The surface that this binder covered on 7,8-dihydroneopterin aldolase from Hyphomicrobiales was made of a stretch of helix, a few neighbouring strand residues and a loop rich in proline and isoleucine. The binder, a miniprotein of 71 residues, laid its first two helices across that patch. All structures and outcomes here, including any effect on binding, were predicted by computation and not measured.

The target sequence was: MSGRYTITMKNCAFYAYHGVLPEEERMGQRFFVDVTVDVDDAAALADDFTNAVDYGGLYPVVGAVVTERRFQLIEALAAAIAEAVAAYHQAITRVEVAVRKPSVPIPGILDHVEARLVRDVR

The starting binder was: ESDYRAYAKLAMRIARESKNLEIAKHVLAKAAAVVVDYLEVNNGSDEDYKELIEIYEEFIEVIKEVARAEQ

Predicted complex (target, then binder):
């Protein structure tokens, strides 16, 4: 069996101040993030915690981007998350990020807006 | 003006301008959830929660206004 697998952190929630509107920037809201990484190594498959991709360490990397930086566009936020995740571990070969904004101040009915992007690392 | 009061006002403006009851109800429900989240995250005071009650009352009035306009 190859040492290729995926890890997904689904629906990670963070409170942040992204958005174009002054009301969004001032008040903030909850944003929800999915991160999927493709991993090419055998560490986790060999039960080797020391060398495996550690999603316990990856979660705060994502959180730092979301909460310590501010973007007008969730597309730009998703790109910044993907960049940080890609740099987290040498075995990561592909990153997919989705960012969801559940409260969209427009005259329409929808559950959320999502920006989803893919970054090939290696 | 508090940050959440400003957000509530934006939501009410959008709800009114929609001239559509289902849209107005949805927009105001979403805004209510965001304001509640804000107060929870920021440890809202008793004064803030009194303000929230006033915001809810205003939302109800907007809903009534839009409903009447559709009749």

Each mutant was built on the best design so far, called the baseline, and compared with it. Substitutions were always made in the binder, and the partners named for a binder residue belong to the target.

The first mutant put histidine in place of Tyr38, a second-helix residue that rested against the target's Met27. It ranked higher and became the baseline. The histidine kept that contact and added hydrogen bonds to Tyr15 and the backbone of Met27. Its compact ring, with two nitrogens, probably reached polar partners that the tyrosine hydroxyl could not.

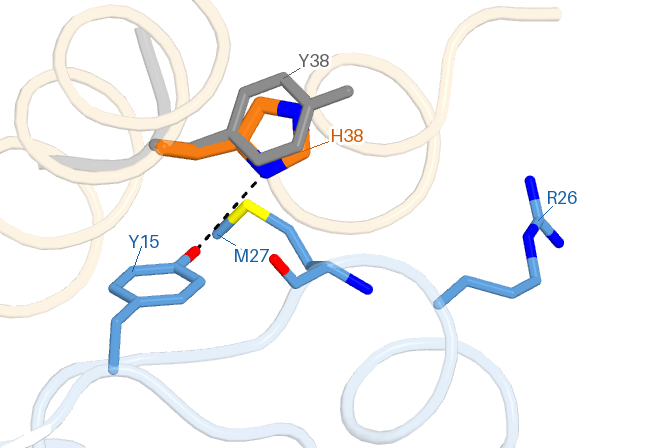
Histidine (orange) in place of Tyr38 (gray), with the target's Tyr15, Arg26 and Met27 in blue. Throughout, dashed lines are the polar contacts of just the one model drawn; some don't hold up in repeat predictions, and the text doesn't count them.

Next came isoleucine in place of Ala6, which only grazed Glu23 and Arg26 from the first helix. This mutant ranked lower. Isoleucine made no firmer contact, while the binder's Lys30 lost its salt bridge to Asp111 and its Val34 left Gln29. Added hydrophobic bulk apparently had little to offer two charged neighbours.

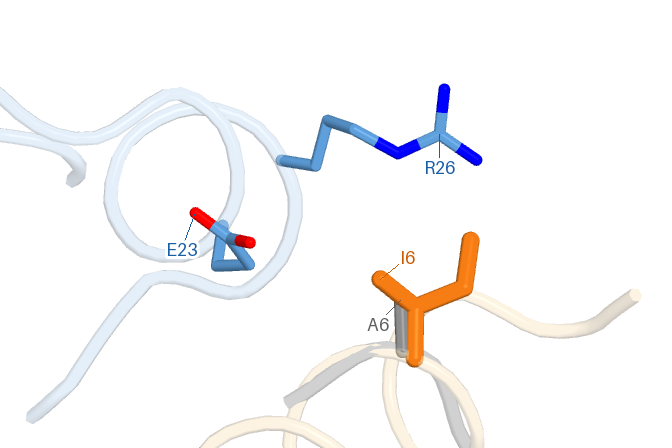
Isoleucine in place of Ala6, with the target's Glu23 and Arg26.

Serine was then tried in place of Leu10, which lay against the target's Glu23. The design ranked far lower. Serine hardly reached Glu23, and other contacts lapsed, including that of the binder's Ile14 with Ile106. Leucine may have supported this region by covering the nonpolar stem of the glutamate, and it also favors a helix more than serine does.

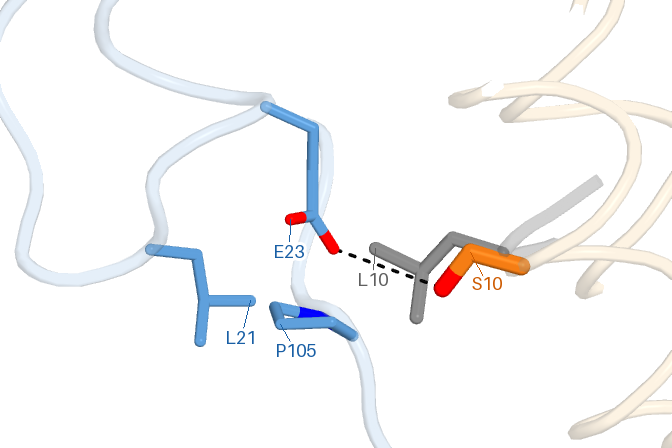
Serine in place of Leu10, with the target's Leu21, Glu23 and Pro105.

On the second helix, phenylalanine went in place of Glu22, which brushed Ile109 in the target's loop. The result ranked far below the baseline. The ring did settle against Ile109, so the contacts did not explain the loss.

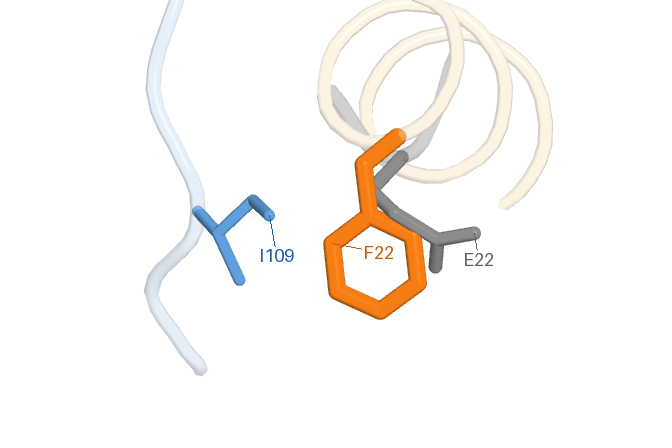
Phenylalanine in place of Glu22, beside the target's Ile109.

Another mutant carried asparagine in place of Leu10, the neighbour of the target's Glu23. It ranked far lower. Asparagine left Glu23 and only skimmed Pro105, and the same contacts disappeared elsewhere as with serine. Together, the two results suggested that a short polar side chain could not fill the leucine's space.

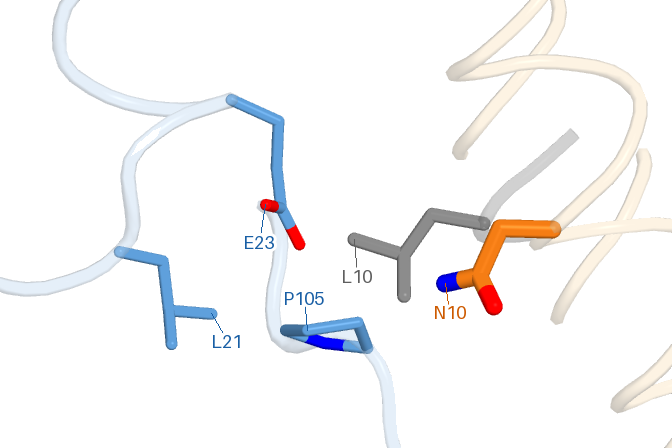
Asparagine in place of Leu10, with the target's Leu21, Glu23 and Pro105.

Methionine in place of Ala11 altered a first-helix position with no steady hold on the target. This design ranked higher, and the substitution was carried forward. Methionine reached Pro105, and its flexible, nonpolar chain probably filled a gap over the proline ring. The gain came despite lost contacts elsewhere, including the salt bridge from the binder's Lys30 to Asp111.

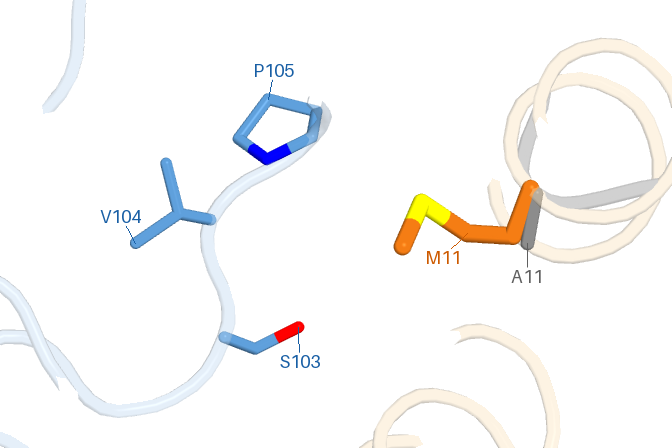
Methionine in place of Ala11, with the target's Ser103, Val104 and Pro105.

Three substitutions then came together: histidine in place of Tyr7, tyrosine in place of Met11 and tryptophan in place of Ile14. Tyr7 had touched Met27 and hydrogen-bonded to Ser103, Met11 had covered Pro105, and Ile14 had spanned Pro105, Ile106 and Pro107. The combination ranked far lower. The Ser103 bond passed to Tyr11, which left Pro105, while tryptophan traded Ile106 for the target's Leu21. The binder's His38 also lost its bond to Tyr15. Two large rings may have crowded the loop, though no single substitution could be blamed.

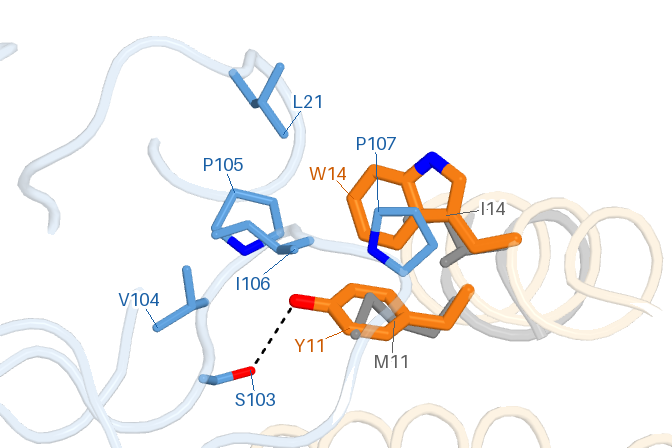
Tryptophan in place of Ile14 and tyrosine in place of Met11, with the target's Leu21 and Ser103 through Pro107.

Valine was put in place of Ile23, which sat against Pro107, Gly108 and Ile109. The mutant ranked about level with the baseline and was not kept. Valine held the same partners, so isoleucine's extra carbon seemed dispensable.

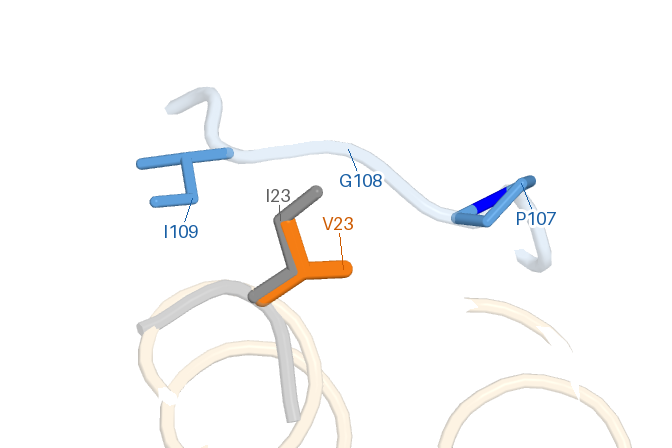
Valine in place of Ile23, with the target's Pro107, Gly108 and Ile109.

The next mutant combined asparagine in place of Leu10, arginine in place of Lys30 and glycine in place of Val41. Leu10 had touched Glu23 and Val41 had touched Tyr15, while Lys30 had lain against Asp111 and hydrogen-bonded to the backbones of Pro102 and Asp111. It ranked far lower, and the binder could not be placed reliably on the target. Asparagine at position 10 had already been costly alone, so the effects of the other two remained unknown.

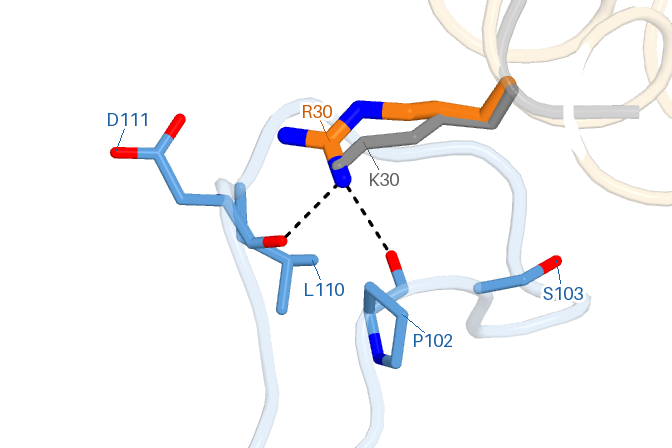
Arginine in place of Lys30, with the target's Pro102, Ser103, Leu110 and Asp111.

Lysine in place of Leu10 was tested with leucine in place of both His26 and Val34. The old residues had touched Glu23, Ile109 and Met27 respectively, and His26 had also hydrogen-bonded to the backbone of Leu110. This set ranked far lower. Lysine formed a salt bridge with Glu23, and Leu34 reached Tyr15 and Gln29 as well as Met27. However, the Leu26 side chain could not bond to Leu110, and the binder's Tyr7 lost its bond to Ser103. Those losses may have outweighed the gains, but the three effects could not be separated.

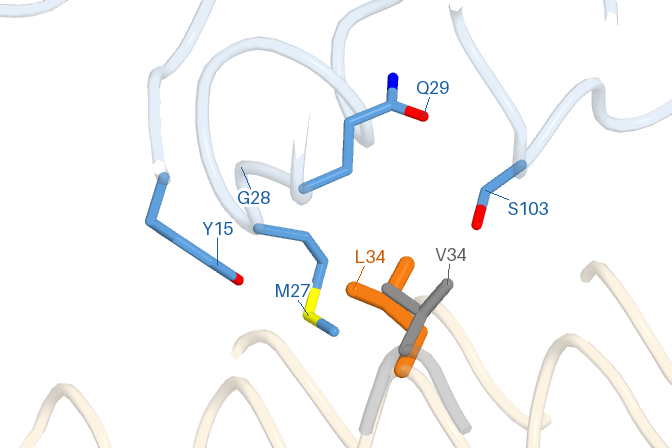
Leucine in place of Val34, with target residues including Tyr15, Met27 and Gln29.

Alanine in place of Ile23 shortened the side chain facing Pro107, Gly108 and Ile109. The ranking was essentially unchanged, and the baseline stayed. Alanine kept only Gly108, but new contacts appeared elsewhere, including one between the binder's Ser18 and Pro107, and perhaps made up the difference.

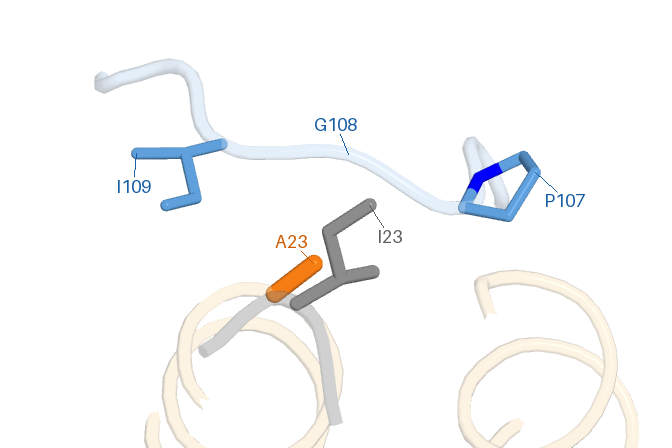
Alanine in place of Ile23, with the target's Pro107, Gly108 and Ile109.

Tryptophan then went in place of both Asp3 and Asp37, along with tyrosine in place of Met11. The aspartates had formed salt bridges with Arg26 and Arg30 respectively, and the methionine had rested on Pro105. The mutant ranked far lower. Each tryptophan still touched its arginine, and tyrosine bonded to Ser103 while covering Val104 and Pro105, but both salt bridges were gone. Lost charge pairing was a plausible cause, although this mutant did not isolate it.

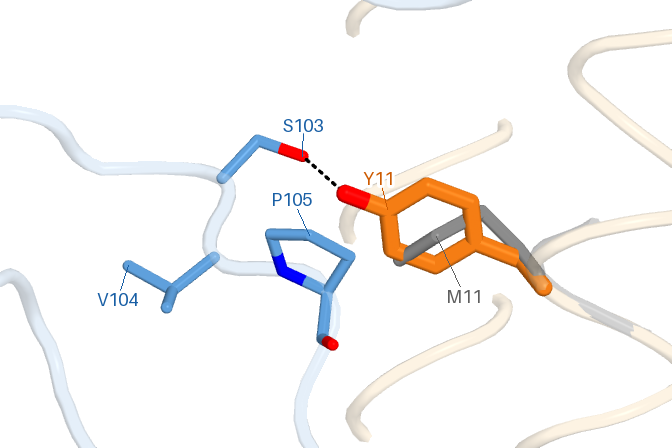
Tyrosine in place of Met11, with the target's Ser103, Val104 and Pro105.

A single substitution put tryptophan in place of Val34, which leaned on the target's Met27. It ranked far below the baseline. The large ring lay against Arg30, Pro102 and Ser103 instead, while the binder's Asp37 and Lys30 lost close packing with Arg30 and Asp111 respectively. It had probably intruded on the space those charged residues used.

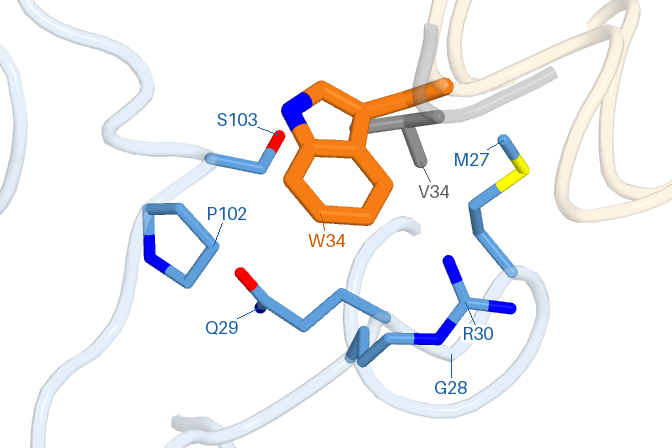
Tryptophan in place of Val34, with the target's Met27 through Arg30, Pro102 and Ser103.

Asparagine was tried in place of Tyr7, whose ring touched Met27 and which hydrogen-bonded to Ser103. The design ranked lower. Asparagine still met Met27 but made no bond to Ser103, and the binder's Tyr4 came away from Met27. Tyrosine's length seemed to let it bridge the target's helix and loop.

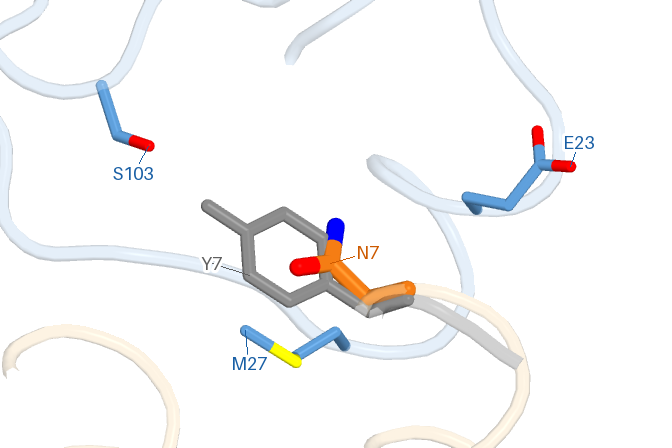
Asparagine in place of Tyr7, with the target's Glu23, Met27 and Ser103.

Within the binder's second helix, one mutant had alanine in place of Leu21, valine in place of Ile23 and isoleucine in place of Val35. The leucine had made no steady target contact, Ile23 had covered Pro107 through Ile109, and Val35 had touched Met27. It ranked higher, and all three substitutions entered the baseline. Ala21 stayed clear of the target, Val23 kept its loop partners and Ile35 only grazed Met27. Elsewhere, the binder's Glu22 settled onto Ile109 and its Val34 left Met27. These shifts did not clearly explain the gain. Since Val23 alone had been neutral, the other substitutions or the combination probably mattered.

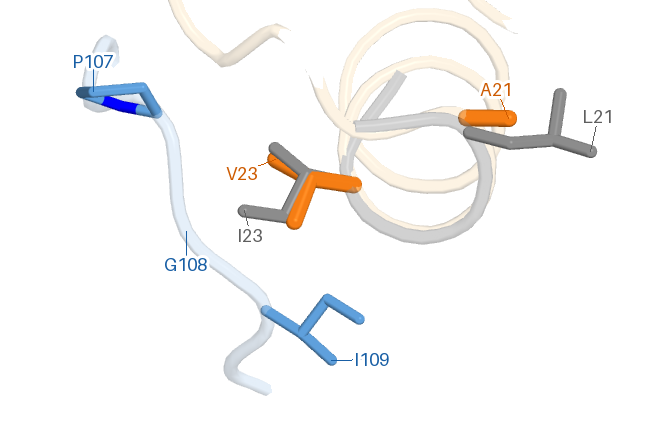
Valine in place of Ile23 and alanine in place of the binder's Leu21, with the target's Pro107, Gly108 and Ile109.

Serine in place of Asp3, arginine in place of Tyr7 and isoleucine in place of Val41 followed. Asp3 had paired with Arg26, Tyr7 had bridged Met27 and Ser103, and Val41 had lain on Tyr15. Together they ranked far lower, and no trustworthy arrangement of the complex emerged. Removing an acid and adding a base near the target's Arg26 may have been unfavorable, but there were no contacts against which to check that idea.

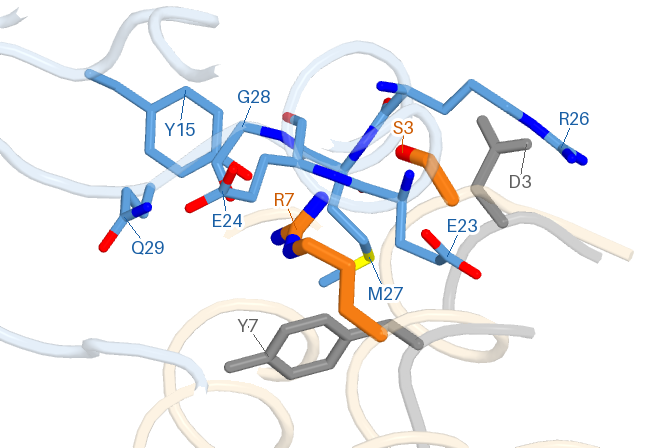
Arginine in place of Tyr7 and serine in place of Asp3, laid onto the earlier design's pose, with target residues including Glu23, Arg26 and Met27.

Another mutant had aspartate in place of Glu1, phenylalanine in place of Ser2 and glutamate in place of Asp37. Only Asp37 had held the target steadily, through its salt bridge with Arg30. This design ranked lower. The two terminal residues remained free, and glutamate touched Arg30 without forming the bridge. Its extra carbon may have misplaced the charge, though the terminal changes could also have contributed.

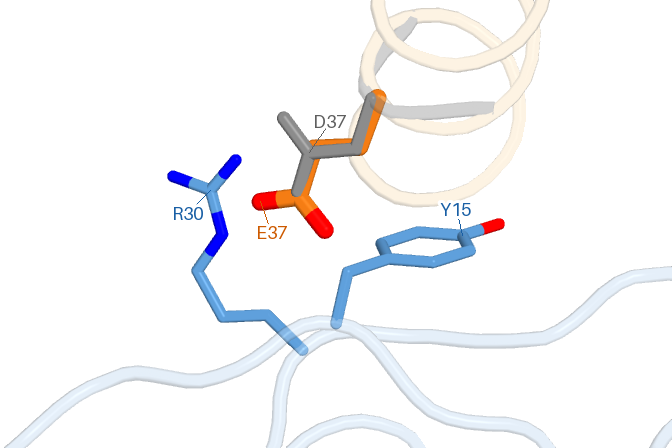
Glutamate in place of Asp37, with the target's Tyr15 and Arg30.

Arginine in place of Leu10 changed the side chain lying on the target's Glu23. The mutant ranked lower. Arginine made a salt bridge with Glu23 and also reached the target's Leu21, so the contacts alone did not account for the drop. Its long stem may have partly imitated leucine, which would fit a smaller penalty than serine or asparagine had brought.

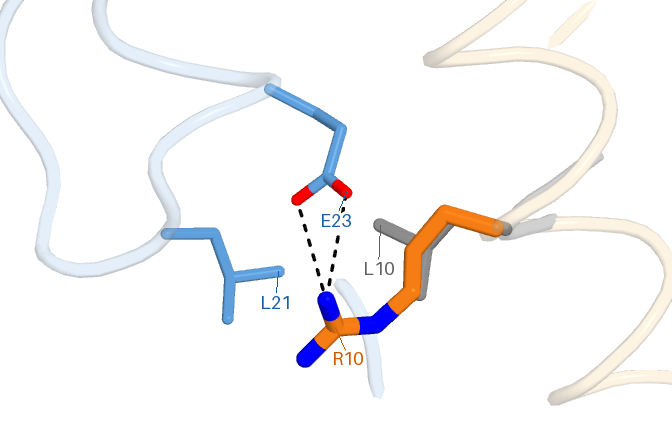
Arginine in place of Leu10, with the target's Leu21 and Glu23.

Glutamine went in place of Arg5, a first-helix residue with no lasting target contact. It ranked about the same and was not adopted. Glutamine also stayed off the target, which probably explained the lack of effect.

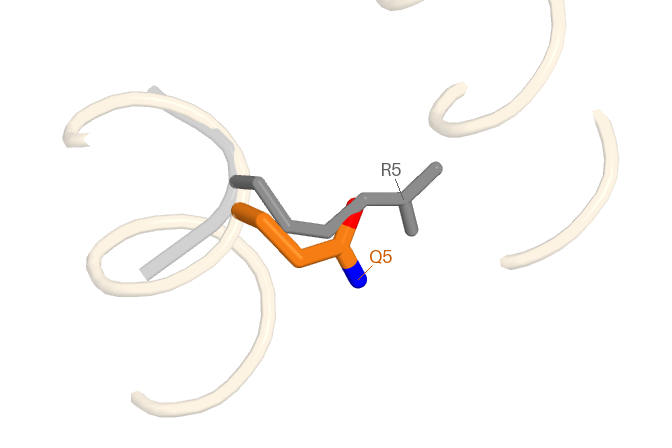
Glutamine in place of Arg5, with no target residue near enough to be drawn.

The best design overall therefore carried Met11, Ala21, Val23, Ile35 and His38. It ranked far higher than the starting binder, and its interface was predicted with confidence.

Its sequence was: ESDYRAYAKLMMRIARESKNAEVAKHVLAKAAAVIVDHLEVNNGSDEDYKELIEIYEEFIEVIKEVARAEQ

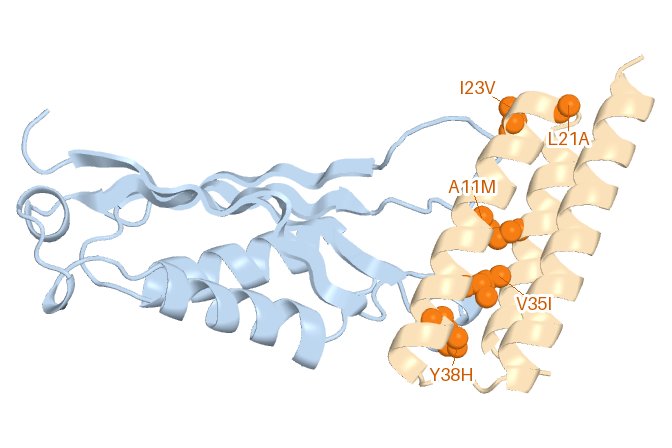
The whole final complex, with the target in pale blue, the binder in pale orange and the side chains that differ from the start as orange spheres.

The predictions favored a binder that covered the target's loop with medium-sized nonpolar side chains, Met11 on Pro105 and Ile14 across Pro105 to Pro107, with Leu10 beside them on Glu23. Binder position 23 was tolerant, accepting isoleucine, valine or alanine. Around this patch, the favored design held well-placed hydrogen bonds: Tyr7 to Ser103, His26 and Lys30 to the loop's backbone, and His38 to the backbone of Met27. It also kept Val41 on Tyr15, and aspartates at positions 3 and 37 opposite the target's Arg26 and Arg30.

The predictions disfavored polar or charged residues at binder position 10, a short side chain at 7, and added bulk such as isoleucine at 6, phenylalanine at 22 or tryptophan at 34. Combinations that gave up either aspartate's salt bridge also ranked lower. Extra contacts alone were a poor guide, and the predictions favored side chains that fitted the available space while sparing the main hydrogen bonds and the two aspartate bridges.